User: The target is Immunity protein 68 from Bacillales: MLKRKWEKNMYISKWWGDLIGGSDDSLALVDYLEQLDSTNVTLNQILKDLGLDVLLSEGDLKSGGSIGFDIKNANGTFRAELDIACSALIDLSAIVLESQKSGYVDLHDLDEDRKSRKLYIDASEEKRNLLRDELYKFSRDPLAYELAELVPVDDMKELAEKEKMIADELAPLS

The starting antibody Fv, numbered sequentially along each chain, is: VH: EVQLVESGGGLVQPGGSLRLSCEASEIALSFSSMNWVRQAPGKGLEWVSIIQPRGKTYYADSVKGRFTISRDNSKNTMYLQMNSLRAEDTAVYYCARLHWTDYFDFWGQGTLVTVSS VL: QSVLTQPPSVSAAPGQKVTISCSGSSSNIGDNYVSWYQQLPGTAPKLLIYDNNKRPSGIPDRFSGSKSGTSATLGITGLQTGDEADYYCGTFDDSLDAYVFGGGTKLTVL

Backbone model:
């Protein structure tokens, strides 16, 4: 079907499938999740596997470029790439929110071409706060990010609104 | 500002083939649903084909099996391969971006395809 | 024939108001957002109205859109000679699994 009309089985379905979850980087992120050996994973391990932990601690998501990582499967090791680091972080934050709200995230719900597989993501308060703070930085000044060179201005404003909502729910401020 | 530039139009005989290109700037194909929309001389607009992020493609019934939409993200360029061309395919072909709430907010200038003996 | 029906032409004097209708069905206008496009002579179409009644940046508020049931209407007030163009409605059709346009309306400013 050209237009997805219904069959939204996720809490995040109200955001997922356009700029959030609807890009080529979203496919690469789902490929990464599909290759995990275990259905139980920590957010910290995901950040490390994607190289986002280093970028968050030492770098700057505003000027972030591509991030390369290895995927292992039965056919060997393959190099995968996330073209825009901040877009990957936004997609990951939505996925973590889904796991928190529903207790899991199903790969089939992220991408209809995948087999059903439920992942249970353990996200510490510290790591959820890290994601929230980065989403707030984006929402305050979305046009300062490299992604704004790839996405029209009005789309960036819409994205900023959506990810502020995700940030608010991911780790509410006291 | 977003720019979409079509090329590759020309004169071709019925049954022939032609490939159109649309080069995008200030908008990446990895984040955009890109389309071909055509307009026969003196006629209205007709949607032809879409390629979505992640490479999903769809076609109007009038072109299914004859036209193939594709993209090359490294060149930020979309293509329309047109085979088995017919006189009724004669049109200006526009490259256009479809927003996810179903409106075309960016358009190219168009490229003319003429199918005539 | 177009899935969406528009009058072939409308006309009015400078400064006046016109409306352009777009008639469809429950599988298109009834269930989906309507957009309007302006095509000036010899140019590509340009988005005029989206989401039934919203204007993109740079479109003056004398252009308006509305939707009721299976019909949509474009309104233009304060007509100018530069408004002479073809106007198209557009929407997604659930039954066709395709985007559809109206047949177009030629606006003449006399």
């Amino acid at each position: 079907m050209l237009k997805r009309k219904w069959e939204k089985n996720m809490y995040i379905s109200k955001w997922w499938g356009d700029l959030i979850g609807g890009s080529d980087d979203s496919l690469a992120l789902v490929d990464y999740l599909e290759q995990l050996d275990s259905t139980n994973v920590t957010l910290n391990q995901i950040l490390k596997d994607l190289g986002l932990d280093v970028l968050l601690s030492e770098g700057d998501l505003k000027s972030g470029g591509s991030i390369g990582f290895d995927i292992k499967n039965a056919n060997g090791t393959f190099r995968a790439e996330l073209d825009i680091a901040c877009s990957a972080l936004i997609d990951l934050s939505a996925i973590v929110l889904e796991s928190q709200k529903s207790g899991y995230v199903d790969l089939h719900d992220l991408d209809e071409d995948r087999k059903s597989r439920k992942l249970y993501i353990d996200a510490s308060e510290e790591k959820r706060n890290l994601l929230r703070d980065e989403l707030y930085k984006f929402s305050r000044d979305p046009l300062a990010y490299e992604l704004a060179e790839l996405v029209p201005v009005d789309d960036m404003k819409e994205l900023a609104e959506k990810e502020k909502m995700i940030a608010d729910e991911l780790a509410p401020l006291s | 500002e977003v720019q979409l530039v079509e090329s590759g139009g020309g004169l071709v005989q019925p049954g022939g083939s032609l490939r159109l290109s649309c080069e995008a700037s200030e908008i990446a194909l990895s984040f955009s649903s890109m389309n071909w929309v055509r307009q026969a001389p003196g006629k209205g607009l007709e949607w032809v084909s879409i390629i979505q992020p992640r490479g999903k493609t769809y076609y109007a019934d009038s072109v299914k099996g004859r036209f193939t939409i594709s993209r090359d993200n490294s060149k930020n360029t979309m293509y329309l391969q047109m085979n088995s061309l017919r006189a009724e395919d004669t049109a200006v072909y526009y490259c256009a971006r479809l927003h996810w709430t179903d409106y075309f907010d960016f358009w190219g200038q168009g490229t003319l395809v003429t199918v005539s003996s | 024939q177009s899935v969406l029906t528009q009058p072939p032409s409308v006309s009015a004097a400078p400064g006046q108001k016109v409306t352009i209708s777009c008639s469809g069905s429950s599988s298109n206008i009834g269930d989906n957002y309507v957009s309007w496009y302006q095509q000036l002579p010899g140019t590509a179409p340009k988005l005029l109205i989206y989401d039934n009644n919203k204007r993109p940046s740079g479109i003056p508020d004398r252009f308006s859109g509305s939707k009721s049931g299976t019909s949509a209407t474009l309104g233009i007030t304060g007509l100018q000679t530069g408004d002479e163009a073809d106007y198209y409605c557009g929407t997604f059709d659930d039954s066709l699994d395709a985007y559809v346009f109206g047949g177009g309306t030629k606006l003449t400013v006399l």

Model: Every structure and change in binding here is a computational prediction, not an experimental observation.

User: The first trial is H:R97L, where H: and L: mark the heavy and light chains and target residues have no prefix. H:R97 in CDR-H3 forms a salt bridge with D155. If I introduce leucine, does predicted binding go down?

Model: Yes, it is predicted to drop sharply, and no reliable binding pose emerges. Leucine cannot pair with the negative charge of D155, so that salt bridge probably helps anchor the antibody. The starting design remains the parent.

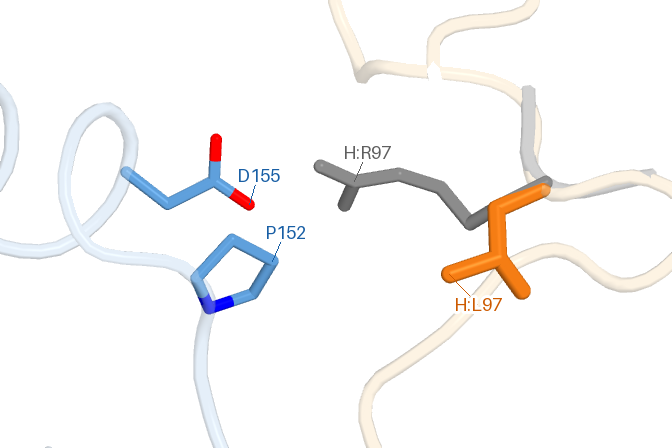
H:R97L is overlaid on the parent's pose near P152 and D155, with the old side chain gray, the new one orange and target residues blue. These views use one predicted model apiece and draw its polar contacts as dashes; only those that persist from model to model count as bonds in the text.

User: Next come H:S30D, H:R97Q and L:D94N. H:S30 lies against D24, their backbones hydrogen-bonded, while H:R97 pairs with D155 and L:D94 with K5. Is this variant a poorer binder than the parent?

Model: Yes, it is predicted to be far poorer, and its placement is uncertain. Two salt bridges lose a charged partner, and H:D30 may repel D24, but these effects cannot be separated.

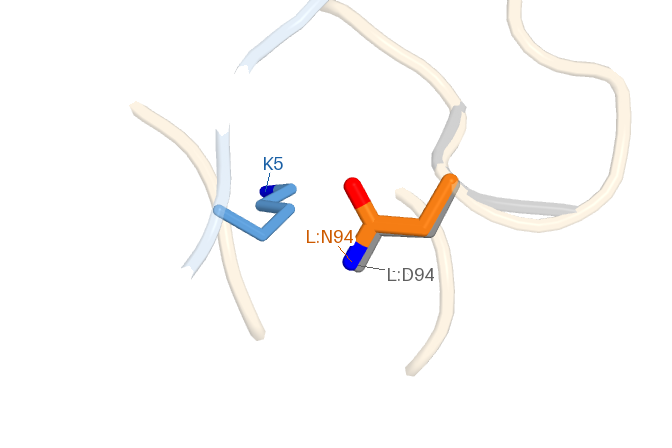
L:D94N is shown beside K5, superimposed on the parent's pose.

User: H:F31 in CDR-H1 nestles among S23, I84, S87, L147 and V151. H:R54 in CDR-H2 pairs with D111 and contacts G21, G22, D24 and L27. Would you keep or drop H:F31V with H:R54Q?

Model: Drop it; predicted binding suffers badly, with no dependable pose. Valine probably underfills the largely hydrophobic pocket, and glutamine gives up the attraction to D111. Either could be responsible.

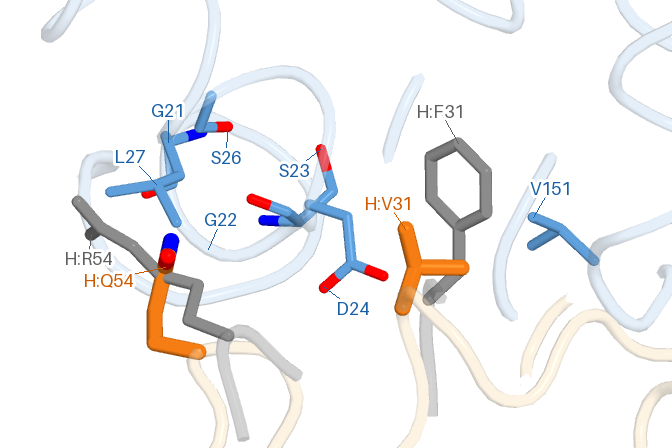
H:F31V and H:R54Q are laid onto the parent's pose near G21, S23, D24, L27 and V151.

User: H:A28 rests on L150 with a backbone hydrogen bond. In CDR-L3, L:F92 covers L2 and K3, and L:Y99 has no stable contact. If we make H:A28S, L:F92L and L:Y99W, do we lose affinity?

Model: No, we gain predicted affinity, and this becomes the parent. H:S28 and L:L92 preserve the old contacts, while L:W99 just grazes L2. Hydrogen bonds appear from H:S30 to D24, H:H99 to D155 and the L:D31 backbone to K3, although H:D102 loses its salt bridge with K3. The interface may settle into a better fit, but no single edit can take the credit.

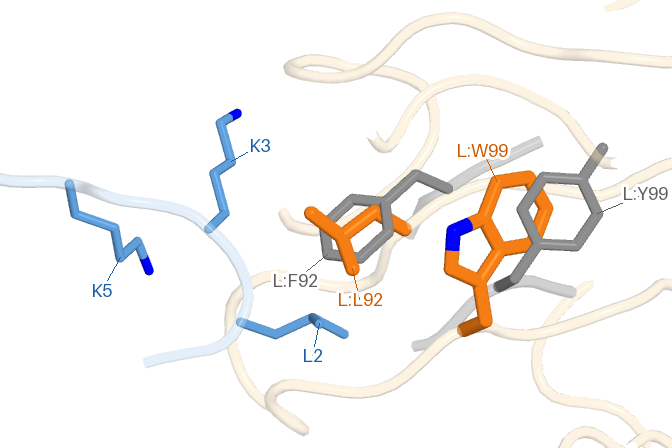
L:F92L and L:Y99W appear with L2, K3 and K5.

User: H:I27 leans on P152, H:Y58 covers M1 and L2 and hydrogen-bonds to the M1 backbone, and H:R97 still pairs with D155. So if I introduce H:I27K, H:Y58F and H:R97H, does binding go down?

Model: Yes, computed binding drops steeply, leaving no trustworthy pose. Each edit has a plausible cost: lysine puts charge at a nonpolar contact, phenylalanine lacks the bonding hydroxyl, and histidine is shorter than arginine and mostly neutral.

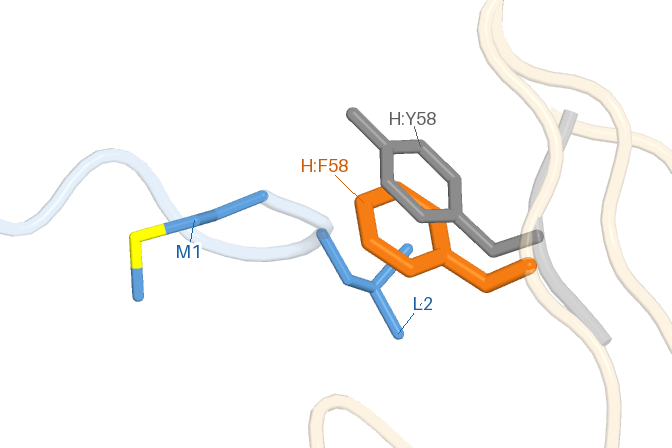
H:Y58F is overlaid on the parent's pose beside M1 and L2.

User: H:S30 now bonds to D24 through both backbone and side chain, and H:Y58 holds M1 and L2. Is a variant with H:S30K and H:Y58M a poorer binder?

Model: Yes, a much poorer one in the prediction, with no clear docking position. Lysine might seem suited to D24, but may be too long for this close contact. Methionine also removes the tyrosine's ring and hydroxyl, so the cause is ambiguous.

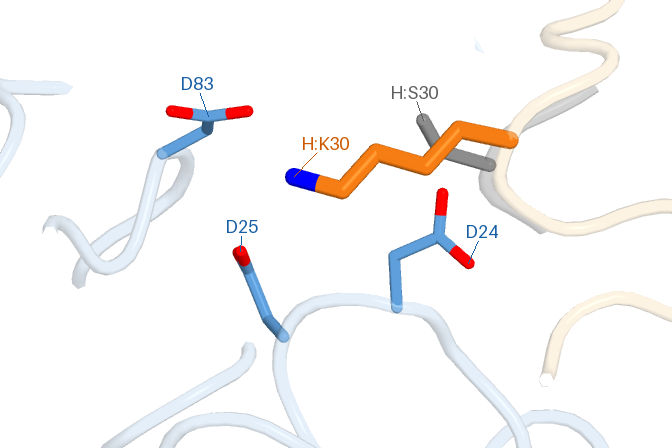
H:S30K is placed on the parent's pose near D24, D25 and D83.

User: H:G55 has no persistent contact. In CDR-H3, H:H99 hydrogen-bonds to D155 and H:W100 lies across D18 and L19. Would you keep or drop H:G55I, H:H99Y and H:W100E together?

Model: Drop them; modelled binding suffers greatly. H:I55 still has no lasting contact, and H:Y99 touches D155 and bonds to E158. H:E100 forms a salt bridge with K162 but sits close to the acidic D18 and E158. Elsewhere, H:P53 gains G22 and H:K56 gains D111, while the H:S30 side-chain bond to D24 and the links from L:D31 and L:D94 to K3 disappear. Repulsion and lost tryptophan packing may outweigh the gains.

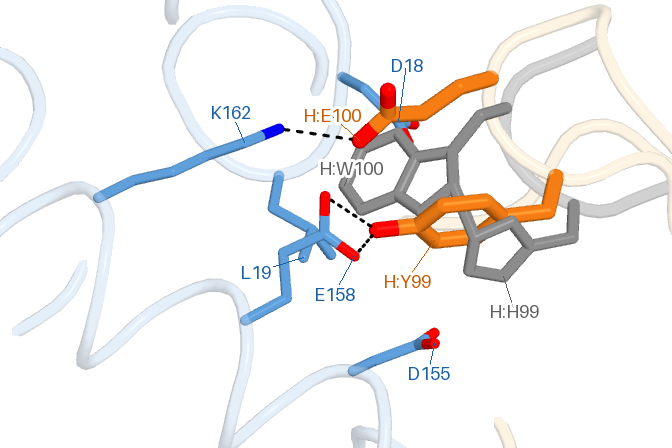
H:W100E and H:H99Y are drawn with D18, L19, D155, E158 and K162.

User: H:F31 fills its pocket, which now includes L19, and H:P53 touches S23. If we make H:F31I and H:P53L, do we lose affinity?

Model: Yes, expected affinity falls a long way, and the pose is unresolved. Branched isoleucine may fit less well than a flat ring, or replacing proline may disturb CDR-H2.

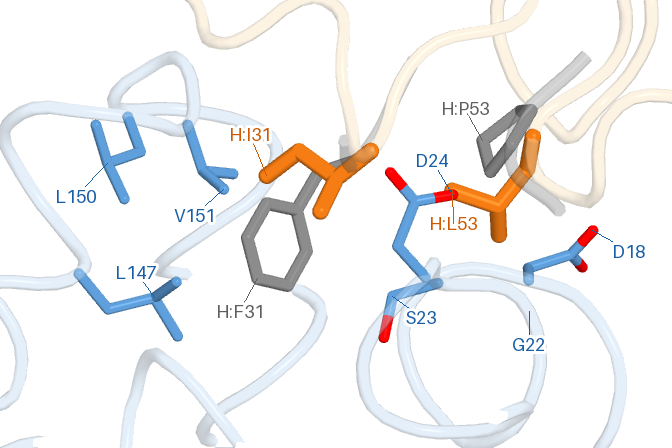
H:F31I and H:P53L are superimposed on the parent's pose near G22, S23, L147, L150 and V151.

User: H:H99 bonds to D155, while H:Y103 has no consistent target contact. If I introduce H:H99G and H:Y103A, does binding go down?

Model: No, it is predicted to go up, making this the new parent. Neither new residue holds the target steadily, but H:I27 now reaches V151 and H:R97 rests against P152. Contacts at the edited sites do not explain the gain; removing bulk perhaps lets CDR-H3 settle better.

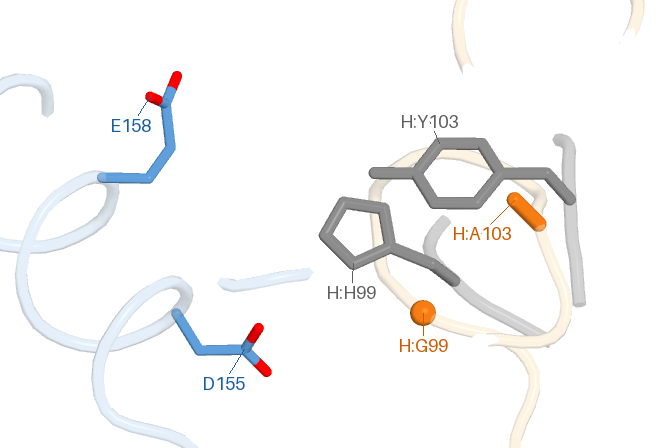
H:H99G and H:Y103A are shown with D155 and E158.

User: H:I27 in CDR-H1 sits against V151 and P152. Is the H:I27N variant a poorer binder than the parent?

Model: Yes, it is computed to be far poorer, without a credible pose. Asparagine is similar in size but polar, so this lone edit suggests that the patch needs a hydrophobic partner.

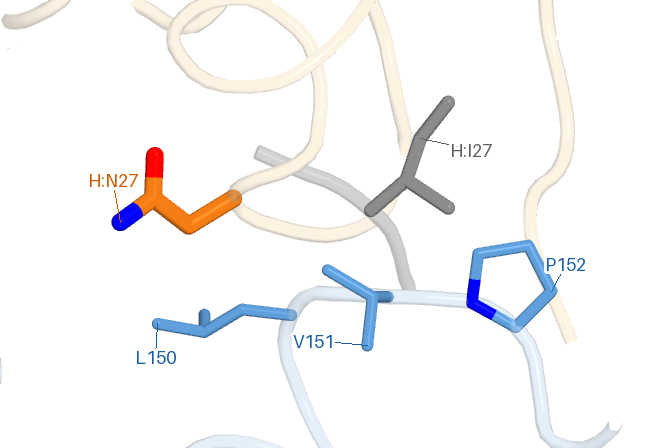
H:I27N is laid onto the parent's pose beside L150, V151 and P152.

User: H:E26 only brushes E149, L150 and V151, and L:L92 lies against L2 and K3. Would you keep or drop H:E26M with L:L92Q?

Model: Drop it; predicted binding suffers heavily, and the complex has no well-defined arrangement. Phenylalanine and leucine both serve at L:92, so polar glutamine beside L2 is a reasonable suspect, though H:E26M may contribute.

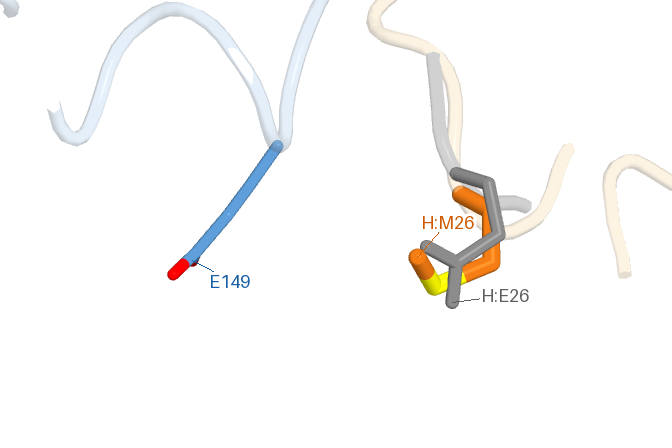
H:E26M is overlaid on the parent's pose near E149.

User: H:E26 skims that same stretch, H:Y58 holds M1 and L2, and H:W100 now rests on L19 and E158. If we make H:E26H, H:Y58F and H:W100N, do we lose affinity?

Model: Yes, predicted affinity falls, though less severely. H:H26 remains peripheral, and H:F58 keeps its packing but loses the bond to M1. H:N100 touches D18 and L19 and bonds to D155, while H:I27 loses V151. The missing hydroxyl and the smaller side chain at H:100 are both plausible causes.

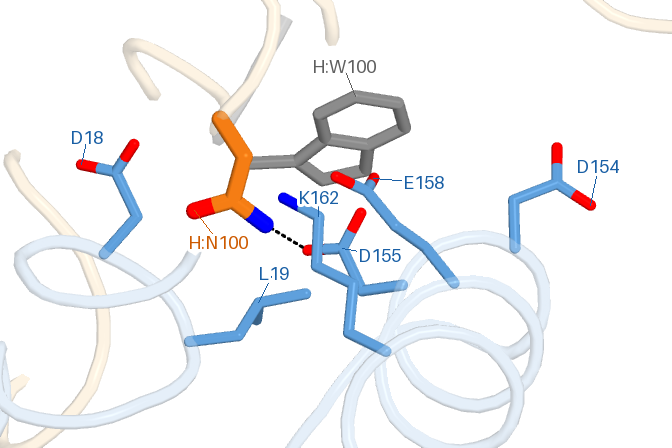
H:W100N appears among D18, L19, D154, D155, E158 and K162.

User: H:I27 covers V151 and P152, while H:R54 pairs with D111, touches L27 and bonds to D24 through its backbone. So if I introduce H:I27G and H:R54Q, does binding go down?

Model: Yes, modelled binding drops sharply, with no convincing pose. Glycine removes the hydrophobic side chain that H:I27N suggests is important. Losing the D111 salt bridge may add to the damage, but H:R54Q is not isolated here.

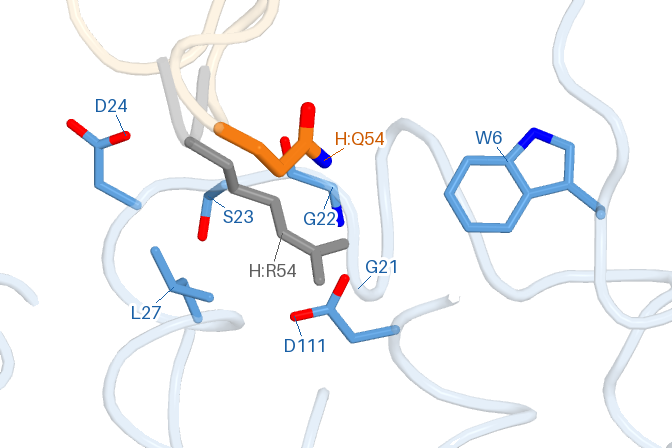
H:R54Q is set on the parent's pose near G21, G22, D24, L27 and D111.

User: H:S33 in CDR-H1 makes no stable contact with the target. Is the H:S33D variant a poorer binder than the parent?

Model: No, it is predicted to be a better binder and becomes the parent. H:D33 forms a salt bridge with R4, so the gain probably comes from giving an unused position a complementary charge.

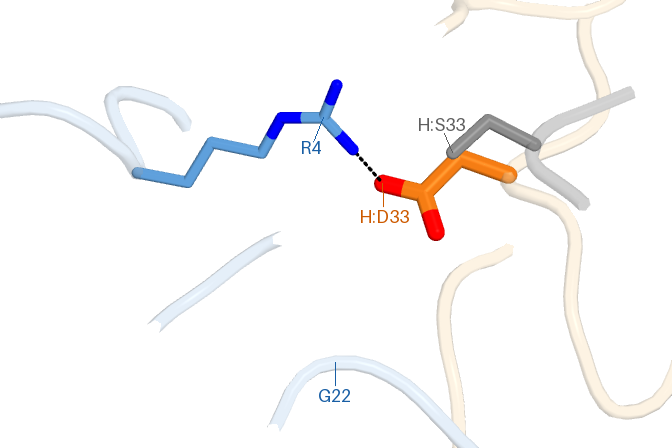
H:S33D is shown with R4 and G22.

User: Which design is best overall?

Model: The one carrying H:A28S, H:S33D, H:H99G, H:Y103A, L:F92L and L:Y99W. It is predicted to bind far better than the start, with a confidently modelled interface.

Its sequence is: VH: EVQLVESGGGLVQPGGSLRLSCEASEISLSFSDMNWVRQAPGKGLEWVSIIQPRGKTYYADSVKGRFTISRDNSKNTMYLQMNSLRAEDTAVYYCARLGWTDAFDFWGQGTLVTVSS VL: QSVLTQPPSVSAAPGQKVTISCSGSSSNIGDNYVSWYQQLPGTAPKLLIYDNNKRPSGIPDRFSGSKSGTSATLGITGLQTGDEADYYCGTLDDSLDAWVFGGGTKLTVL

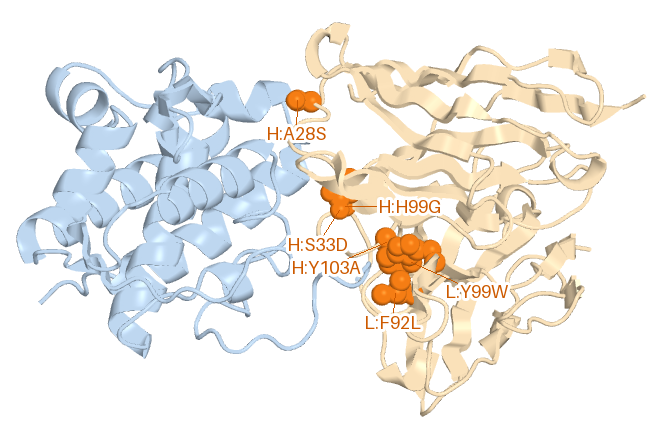
The final complex shows the target in pale blue and the binder in pale orange, with side chains that differ from the start as orange spheres.

User: What does this target want from a binder?

Model: The predictions favor hydrophobic packing flanked by matched charges. Single edits give the clearest evidence: a hydrophobic H:I27 against V151 and P152, a positive H:R97 facing D155, and a negative H:D33 facing R4.

Combined edits suggest, less firmly, keeping aromatic H:F31 in the pocket by I84, L147 and V151, bulky H:W100 over D18 and L19, and a small, polar H:S30 at D24. They also support basic H:R54 near the acidic D111 or D31, and H:Y58 with a nonpolar L:92 around the target's N-terminus. Small residues suit H:99 and H:103 when introduced together.

The predictions disfavor polar replacements at hydrophobic contacts, shrinking the heavy chain's aromatic anchors, neutralizing the partner of D155, and placing acids at H:30 or H:100, where the target is already negative.